# Reviewing an antibody Fv against a LytTR family regulator

The Fv covers a surface made mostly of strands and loops on a LytTR family transcriptional regulator from Fibrella rubiginis. Valines and a threonine lie there among several basic side chains.

Target sequence, possibly a single domain: MPKQGQQQLAVSELVYLRSEGNYTWLFWTNGQQTLLPRTLKYVEAKLPANAFVRLHRHHTVNSSHVVGVCQKVTGLVVRLSNGQSLVVARRRRSQILKQFQSLYERLENRP

Starting design: VH: QVQLQQSGPELVRPGVSVKISCKGSGYTFTDYYIHWVKQSHAESLEWIGVIDTDDGETNYNQKFKDKATMTVDISSSTAYLELARLTSEDSAIYYCAREDPDETNIDYWGQGTLVTVSS VL: DIVMTQTPKFLLVSAGDKVTITCKASQSLLKWITWYQQKPGQSPKLLIYYTSRRHTGVPDRFTGSGYGTDFTFTISTVQAEDLAVYFCQQDLGRTMTFGGGTKVEIK

Predicted structure:
Amino acid sequence: MPKQGQQQLAVSELVYLRSEGNYTWLFWTNGQQTLLPRTLKYVEAKLPANAFVRLHRHHTVNSSHVVGVCQKVTGLVVRLSNGQSLVVARRRRSQILKQFQSLYERLENRP
Amino acid sequence: QVQLQQSGPELVRPGVSVKISCKGSGYTFTDYYIHWVKQSHAESLEWIGVIDTDDGETNYNQKFKDKATMTVDISSSTAYLELARLTSEDSAIYYCAREDPDETNIDYWGQGTLVTVSS
Amino acid sequence: DIVMTQTPKFLLVSAGDKVTITCKASQSLLKWITWYQQKPGQSPKLLIYYTSRRHTGVPDRFTGSGYGTDFTFTISTVQAEDLAVYFCQQDLGRTMTFGGGTKVEIK
């Protein structure tokens, strides 16, 4: 990533990406945020293959930072290592469940 | 200065319908879900449903499926709740509330709309 | 639907007292419980979500804990301004449900 603020941090420290118009916010494990004058699609293309997964038209997450997946009334939700919880688009629900099946936080049956 | 401004109180007779509005301002309306919640006199909160303001998709509480209709008008940043064939049991305060999909919490509620169904 | 049983229904306390409210769910919520405050004449306000996370601007005296079916909300030193009804809430599965509320009054 050839932009301001992208140096000095490894991709493993990148938690997730959020689009904002033609710009992309990068959220890092140290709590810093970097704004790039590039679209989310452009930034994704520069990331290692299969390390990041698109949840939503606005959100792409680092798979290694996904710590849980849960079904809520609004849909499927992904929990991240930085404490955030992000909603998964309806059309991507099945793919995300399959990819993170081992992290699924299901409701127990009757006590 | 996030604001969810709801329409004013309604006093109506049984059998009619009402349509409550909820206008969002101070934020990007289509970035948040809108929930509708009924509060009856018994200090009880009942969830009516949720609407995705970006595409209009809904999930209703089965109890309200034949009573309530949720819609949005993106151009005016307004969500609507229509209540059909009102009875005295529909007298309540109705709230809209927004959910932040990035935190998955309901972080702001409208001021409420009092609906009174009288004979 | 998941039933949320909230106790007690009513508390009369003095300023500075510790307030403890419990909520028992009919099915496991893991950690997906939320607590709201509703002051007289106002709409509900978010206090705590995901069991123990305070919403921005919520004072430290408000805390939450629990896991599974048994959850606790605490006001460590109640203030006069904490007079309100408090609700627990879950949003898992198909239907969101609320506890029956706890009215806290300050004498």

Computation, not experiment, lies behind every structure and binding effect described here. Numbering is sequential along each chain. Binder residues carry VH or VL, and unprefixed residues are the target's.

Initially, CDR-H3 runs alongside S85 to V87, both chains surround V73 and T74, and binder aspartates pair with R18, R57 and K72. Each step makes two swaps in the incumbent, the best design so far.

## Step 1: VL Y50L + VL G93A

This variant is predicted to bind more weakly than the starting design, which stays. In CDR-L2, VL Y50 rests against R79 and hydrogen-bonds to it, a bond leucine's side chain cannot make. VL G93 in CDR-L3 only grazes Q71 to V73. The variant cannot be placed reliably on the target, so the cause remains open.

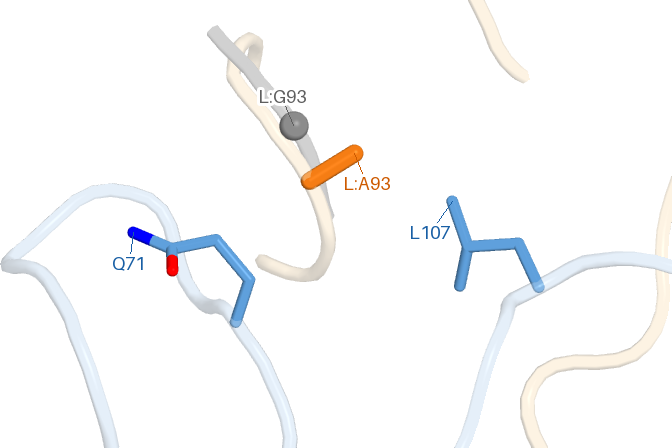
VL G93A near Q71 and L107, with the old side chain gray, the new one orange and target residues blue. Throughout, dashed lines are the polar contacts of just the one model drawn; the text counts only contacts that most of the models share.

## Step 2: VH E103R + VL Y50E

The modelled grip neither tightens nor loosens, and the incumbent stays. In CDR-H3, VH E103R loses a backbone hydrogen bond with S85, while VL Y50E gives up R79. VL W32 gains contact with S85, which may partly compensate.

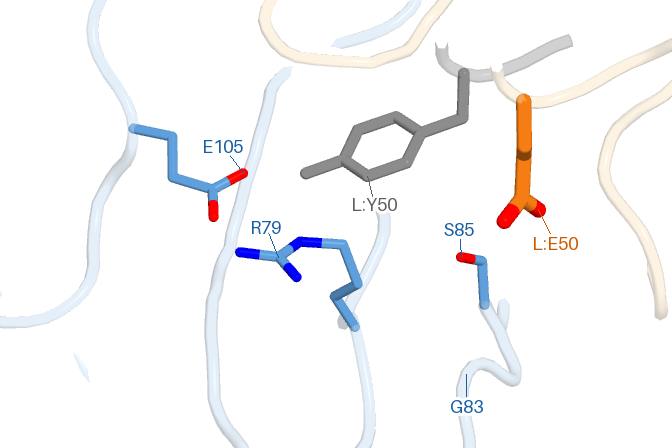
VL Y50E with R79, G83, S85 and E105.

## Step 3: VH D102P + VL D91E

The prediction for this pair is strongly unfavorable, and it is dropped. VH D102 in CDR-H3 engages R18 and H59, while VL D91 in CDR-L3 pairs with K72 and bonds to the V73 backbone. Proline removes a charge and glutamate lengthens an acid's reach. Either could disrupt these links, but no dependable model of the complex emerges.

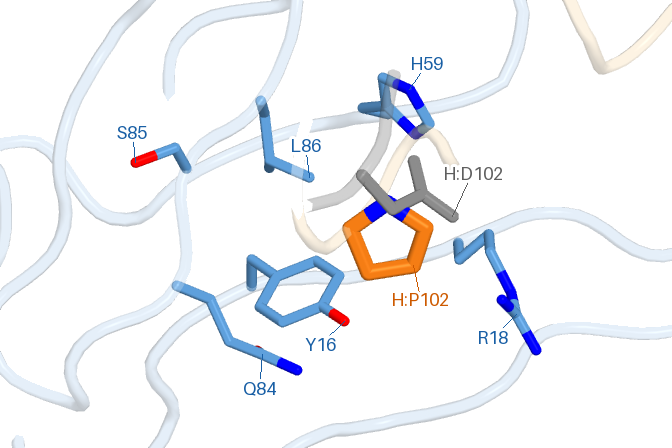
VH D102P with R18, H59 and L86.

## Step 4: VH E99W + VL S28A

These swaps are flagged for a large predicted affinity gain and enter the incumbent. In CDR-H3, VH E99 hardly reaches T74, whereas tryptophan lies against both T74 and V87, and VH H35 gains a hydrogen bond to T74. The broad ring plausibly suits this uncharged patch better than an acid. VL S28A in CDR-L1 remains peripheral, though neither swap is tested alone.

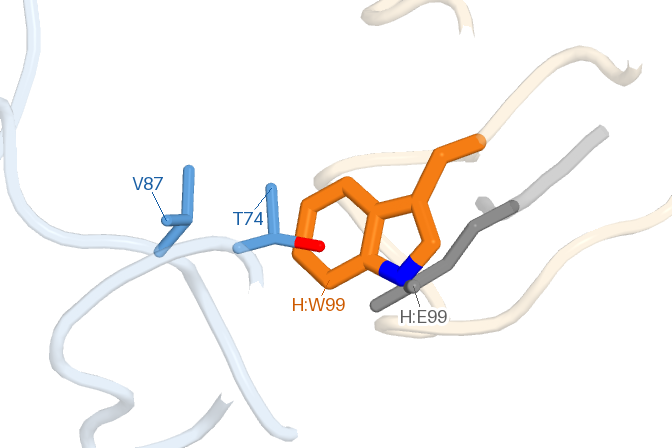
VH E99W with T74 and V87.

## Step 5: VH D31S + VH T104S

Set against the incumbent, this variant is computed to be an equivalent binder and is not kept. VH D31S in CDR-H1 loses a salt bridge to R57 and a hydrogen bond to H58. VH T104S in CDR-H3 keeps V77 but trades its K72 bond and some packing for a bond to the S85 backbone. New contacts with V87, H59 and Y16 may offset the losses.

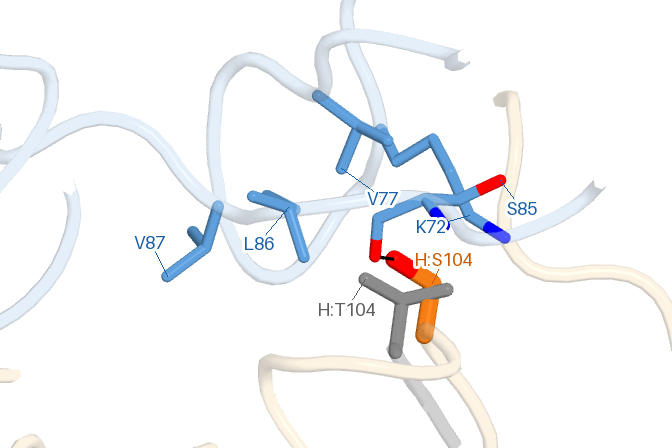
VH T104S with K72, V77 and S85.

## Step 6: VL L92T + VL G93V

The predicted grip loosens, so both CDR-L3 swaps are discarded. VL L92 touches C70, K72 and L107, and the smaller, more polar threonine loses C70. VL V93 merely brushes V73 and L107. Reduced packing or lost glycine flexibility could be responsible.

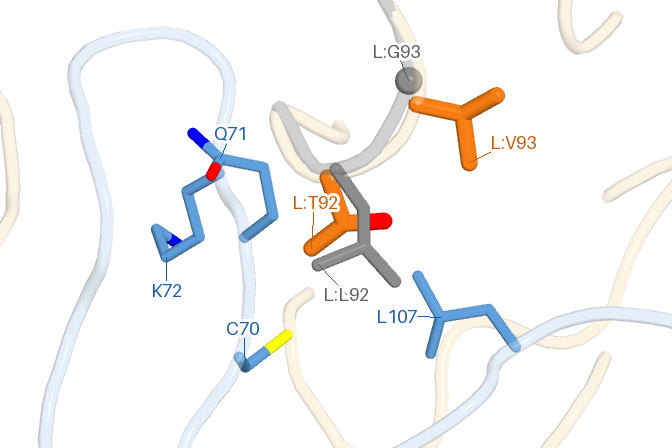
VL L92T + VL G93V with C70, Q71, K72 and L107.

## Step 7: VH W99F + VL L29F

This pair is modelled as unfavorable, and the incumbent holds. VH F99 keeps T74 but no longer reaches V87, and the bond from VH H35 to T74 disappears. In CDR-L1, VL L29F skims L107 before and after. The smaller ring at VH 99 is therefore the likelier cause.

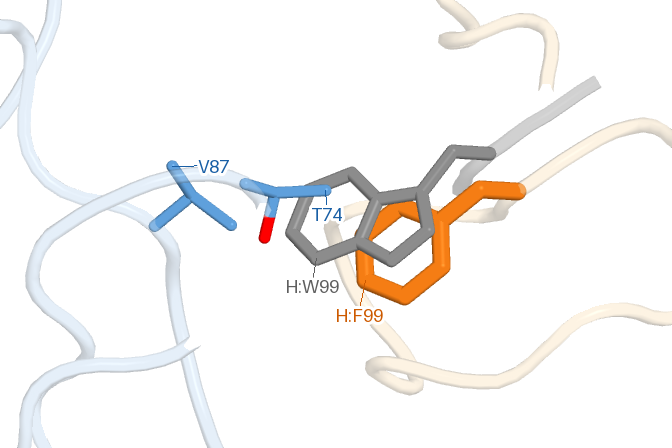
VH W99F with T74 and V87.

## Step 8: VH Y33Q + VH H35N

The flag here is a large predicted affinity loss, and neither CDR-H1 swap is kept. VH Y33Q replaces aromatic packing on T74 with a bond to its backbone, while VH H35N loses its own T74 hydrogen bond. Two flexible amides apparently enclose this threonine less well than two rings.

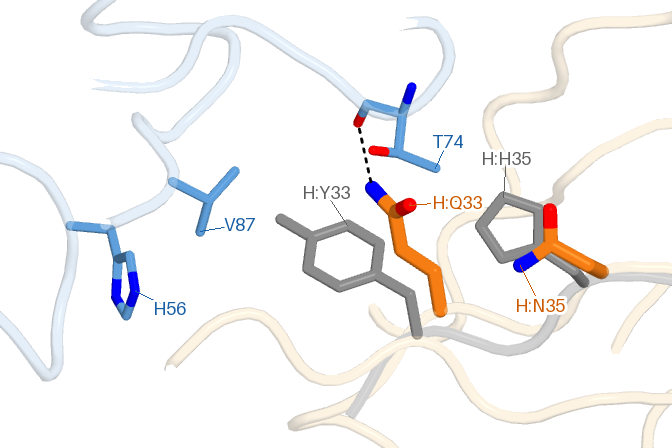
VH Y33Q + VH H35N with H56, T74 and V87.

## Step 9: VH P101E + VL L29V

The variant is predicted to be a far weaker binder than the incumbent and is set aside. VH P101E in CDR-H3 still touches V87 and gains a bond to H56, but loses the backbone pairing with V87. Hydrogen bonds to T74 and K72 also vanish, while VL V29 stays marginal. Proline may help hold the loop in register with the target strand.

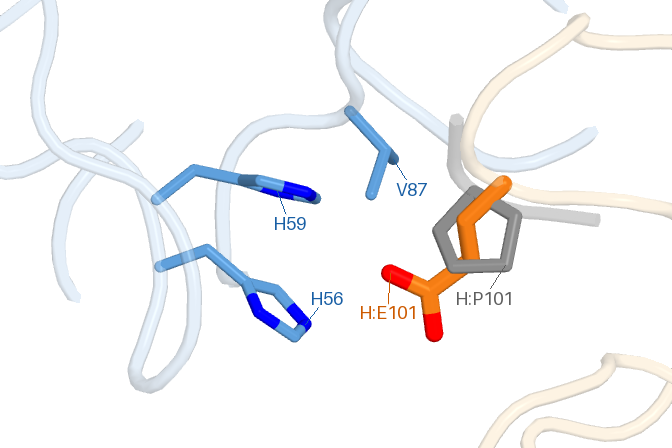
VH P101E with H56, H59 and V87.

## Step 10: VH D102E + VL Q27E

The computed grip tightens, making this the new incumbent. VH E102 preserves the R18 salt bridge and H59 hydrogen bond, and its longer side chain adds packing against R18 and L86. In CDR-L1, VL Q27E turns a glancing contact with L107 into a salt bridge with R106. Both acids complement basic neighbors, so either may contribute.

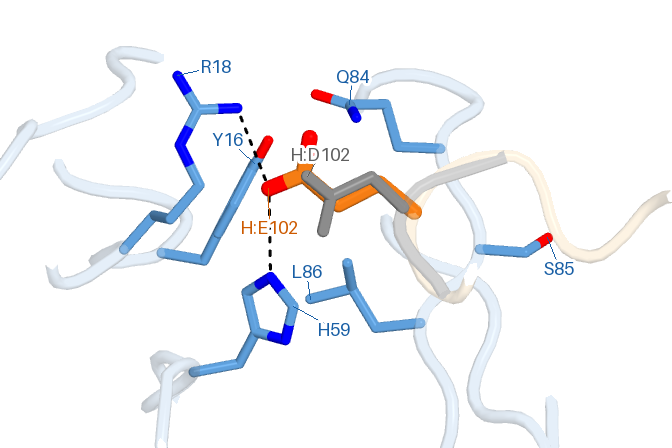
VH D102E with Y16, R18, H59 and L86.

## Step 11: VH T104S + VL A28S

These swaps have essentially no predicted effect, and the incumbent stays. VH S104 bonds to the S85 backbone but gives up threonine's K72 bond and its packing on V77, S85 and L86. VH E102 gains contacts with Y16 and S85, perhaps balancing this. VL 28 has no stable contact as either residue.

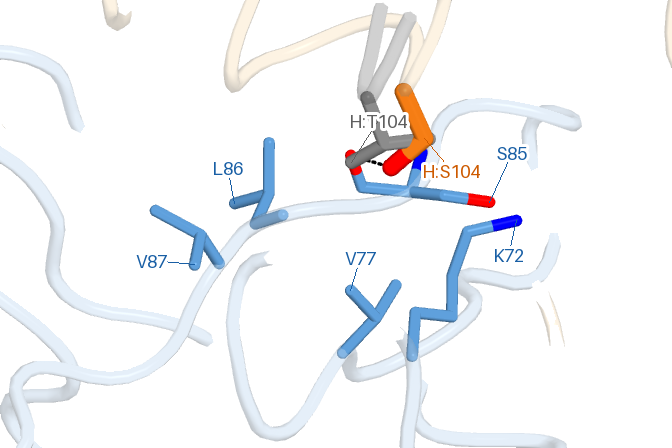
VH T104S with K72, V77, S85 and L86.

## Step 12: VH W99E + VH P101I

This pair is flagged for a predicted affinity loss and is dropped. Restoring VH E99 removes the ring's packing on T74 and V87, and VH H35 again loses T74. VH I101 keeps the V87 backbone pairing and adds contact with H59, which points to the missing tryptophan as the likelier cost.

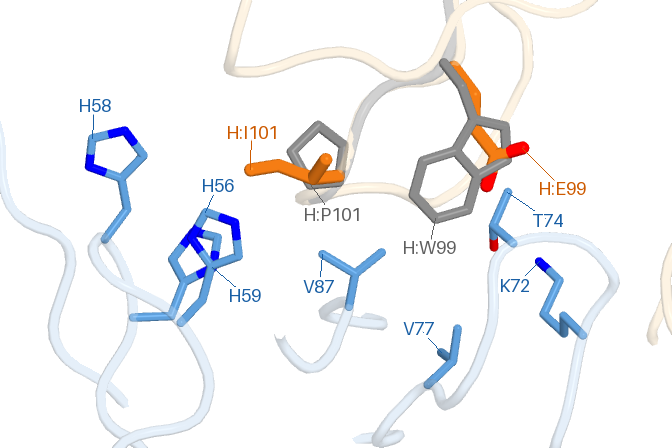
VH W99E + VH P101I with H59, T74 and V87.

## Step 13: VH E57D + VL Y50D

This variant is expected to bind more weakly than the incumbent, which stands. VH E57D in CDR-H2 retains its packing and salt bridge with R90. VL Y50, only faintly touching R79 in this incumbent, loses steady contact as aspartate. These small differences do not explain the decline.

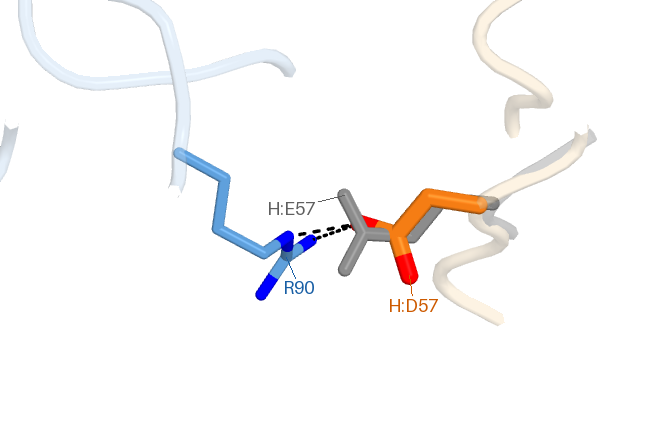
VH E57D with R90.

## Step 14: VH T104S + VL G93E

The modelled grip tightens, and both swaps are carried forward. VH S104 sheds some packing but keeps V77 and the K72 bond while bonding to the S85 backbone. Where glycine scarcely touches the target, VL E93 pairs backbones with Q71 and leans on L107. Since VH T104S appears in two neutral steps, VL G93E or the combination probably supplies the gain.

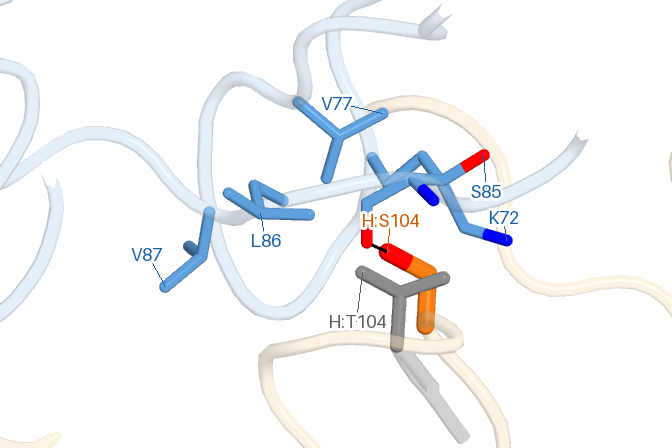
VH T104S with K72, V77, S85 and V87.

## Step 15: VH E103T + VH S104N

The pair is computed to be strongly unfavorable and is rejected. VH E103T loses only faint contacts with Q84 and S85. VH N104 keeps V77 and S85 but loses the K72 bond. VH H35 also releases T74 and VH W99 leaves V77, suggesting a wider disturbance around CDR-H3.

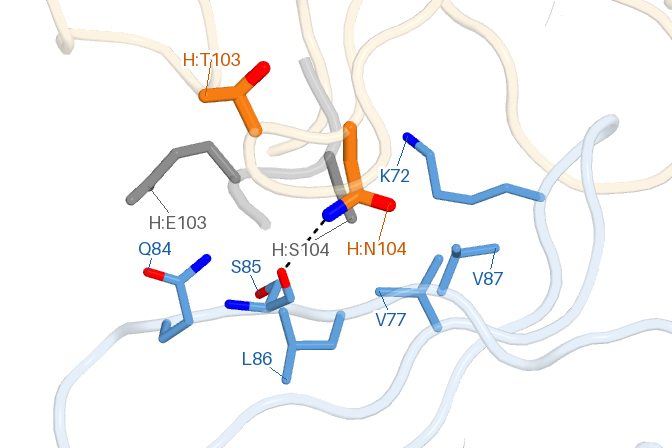
VH E103T + VH S104N with K72, V77, Q84 and S85.

## Final design: VH E99W + VH D102E + VH T104S + VL Q27E + VL S28A + VL G93E

The best design combines steps 4, 10 and 14. It is predicted to bind far better than the start, with a confidently modelled interface.

Final sequence: VH: QVQLQQSGPELVRPGVSVKISCKGSGYTFTDYYIHWVKQSHAESLEWIGVIDTDDGETNYNQKFKDKATMTVDISSSTAYLELARLTSEDSAIYYCARWDPEESNIDYWGQGTLVTVSS VL: DIVMTQTPKFLLVSAGDKVTITCKASEALLKWITWYQQKPGQSPKLLIYYTSRRHTGVPDRFTGSGYGTDFTFTISTVQAEDLAVYFCQQDLERTMTFGGGTKVEIK

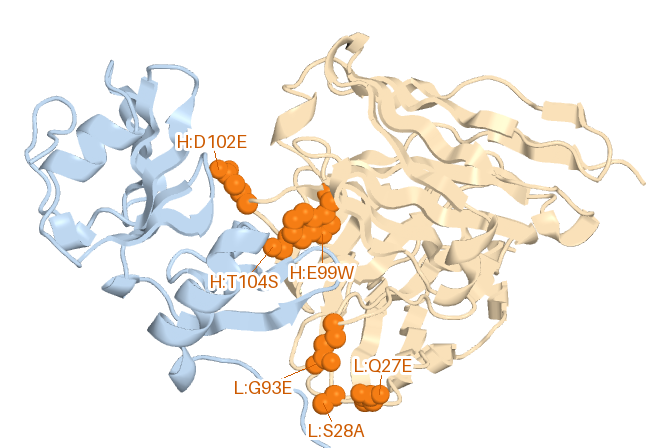
The final complex, with the target pale blue, the binder pale orange and side chains that differ from the start as orange spheres.

## What this target wants from a binder

Because swaps come in pairs, preferences at single positions are inferences. The predictions favor rings around T74 and V87: tryptophan at VH 99, supported by VH Y33 and VH H35. They also favor a CDR-H3 that keeps its backbone bonds, with proline at VH 101 and a small hydroxyl side chain at VH 104.

Acids suit the basic residues nearby, notably glutamate at VH 102 for R18, aspartate at VL 91 for K72, and VH D31 and VH D54 for R57. VL E27 is less certain, since its R106 bridge is absent from the final interface. VL W32 covers C70, K72 and R79, while VL L92 and VL E93 meet L107.

The predictions argue against shrinking VH 99, replacing the CDR-H1 rings with amides, or placing glutamate at VH 101, proline at VH 102 or asparagine at VH 104. Added negative charge appears useful only where packing and backbone pairing survive.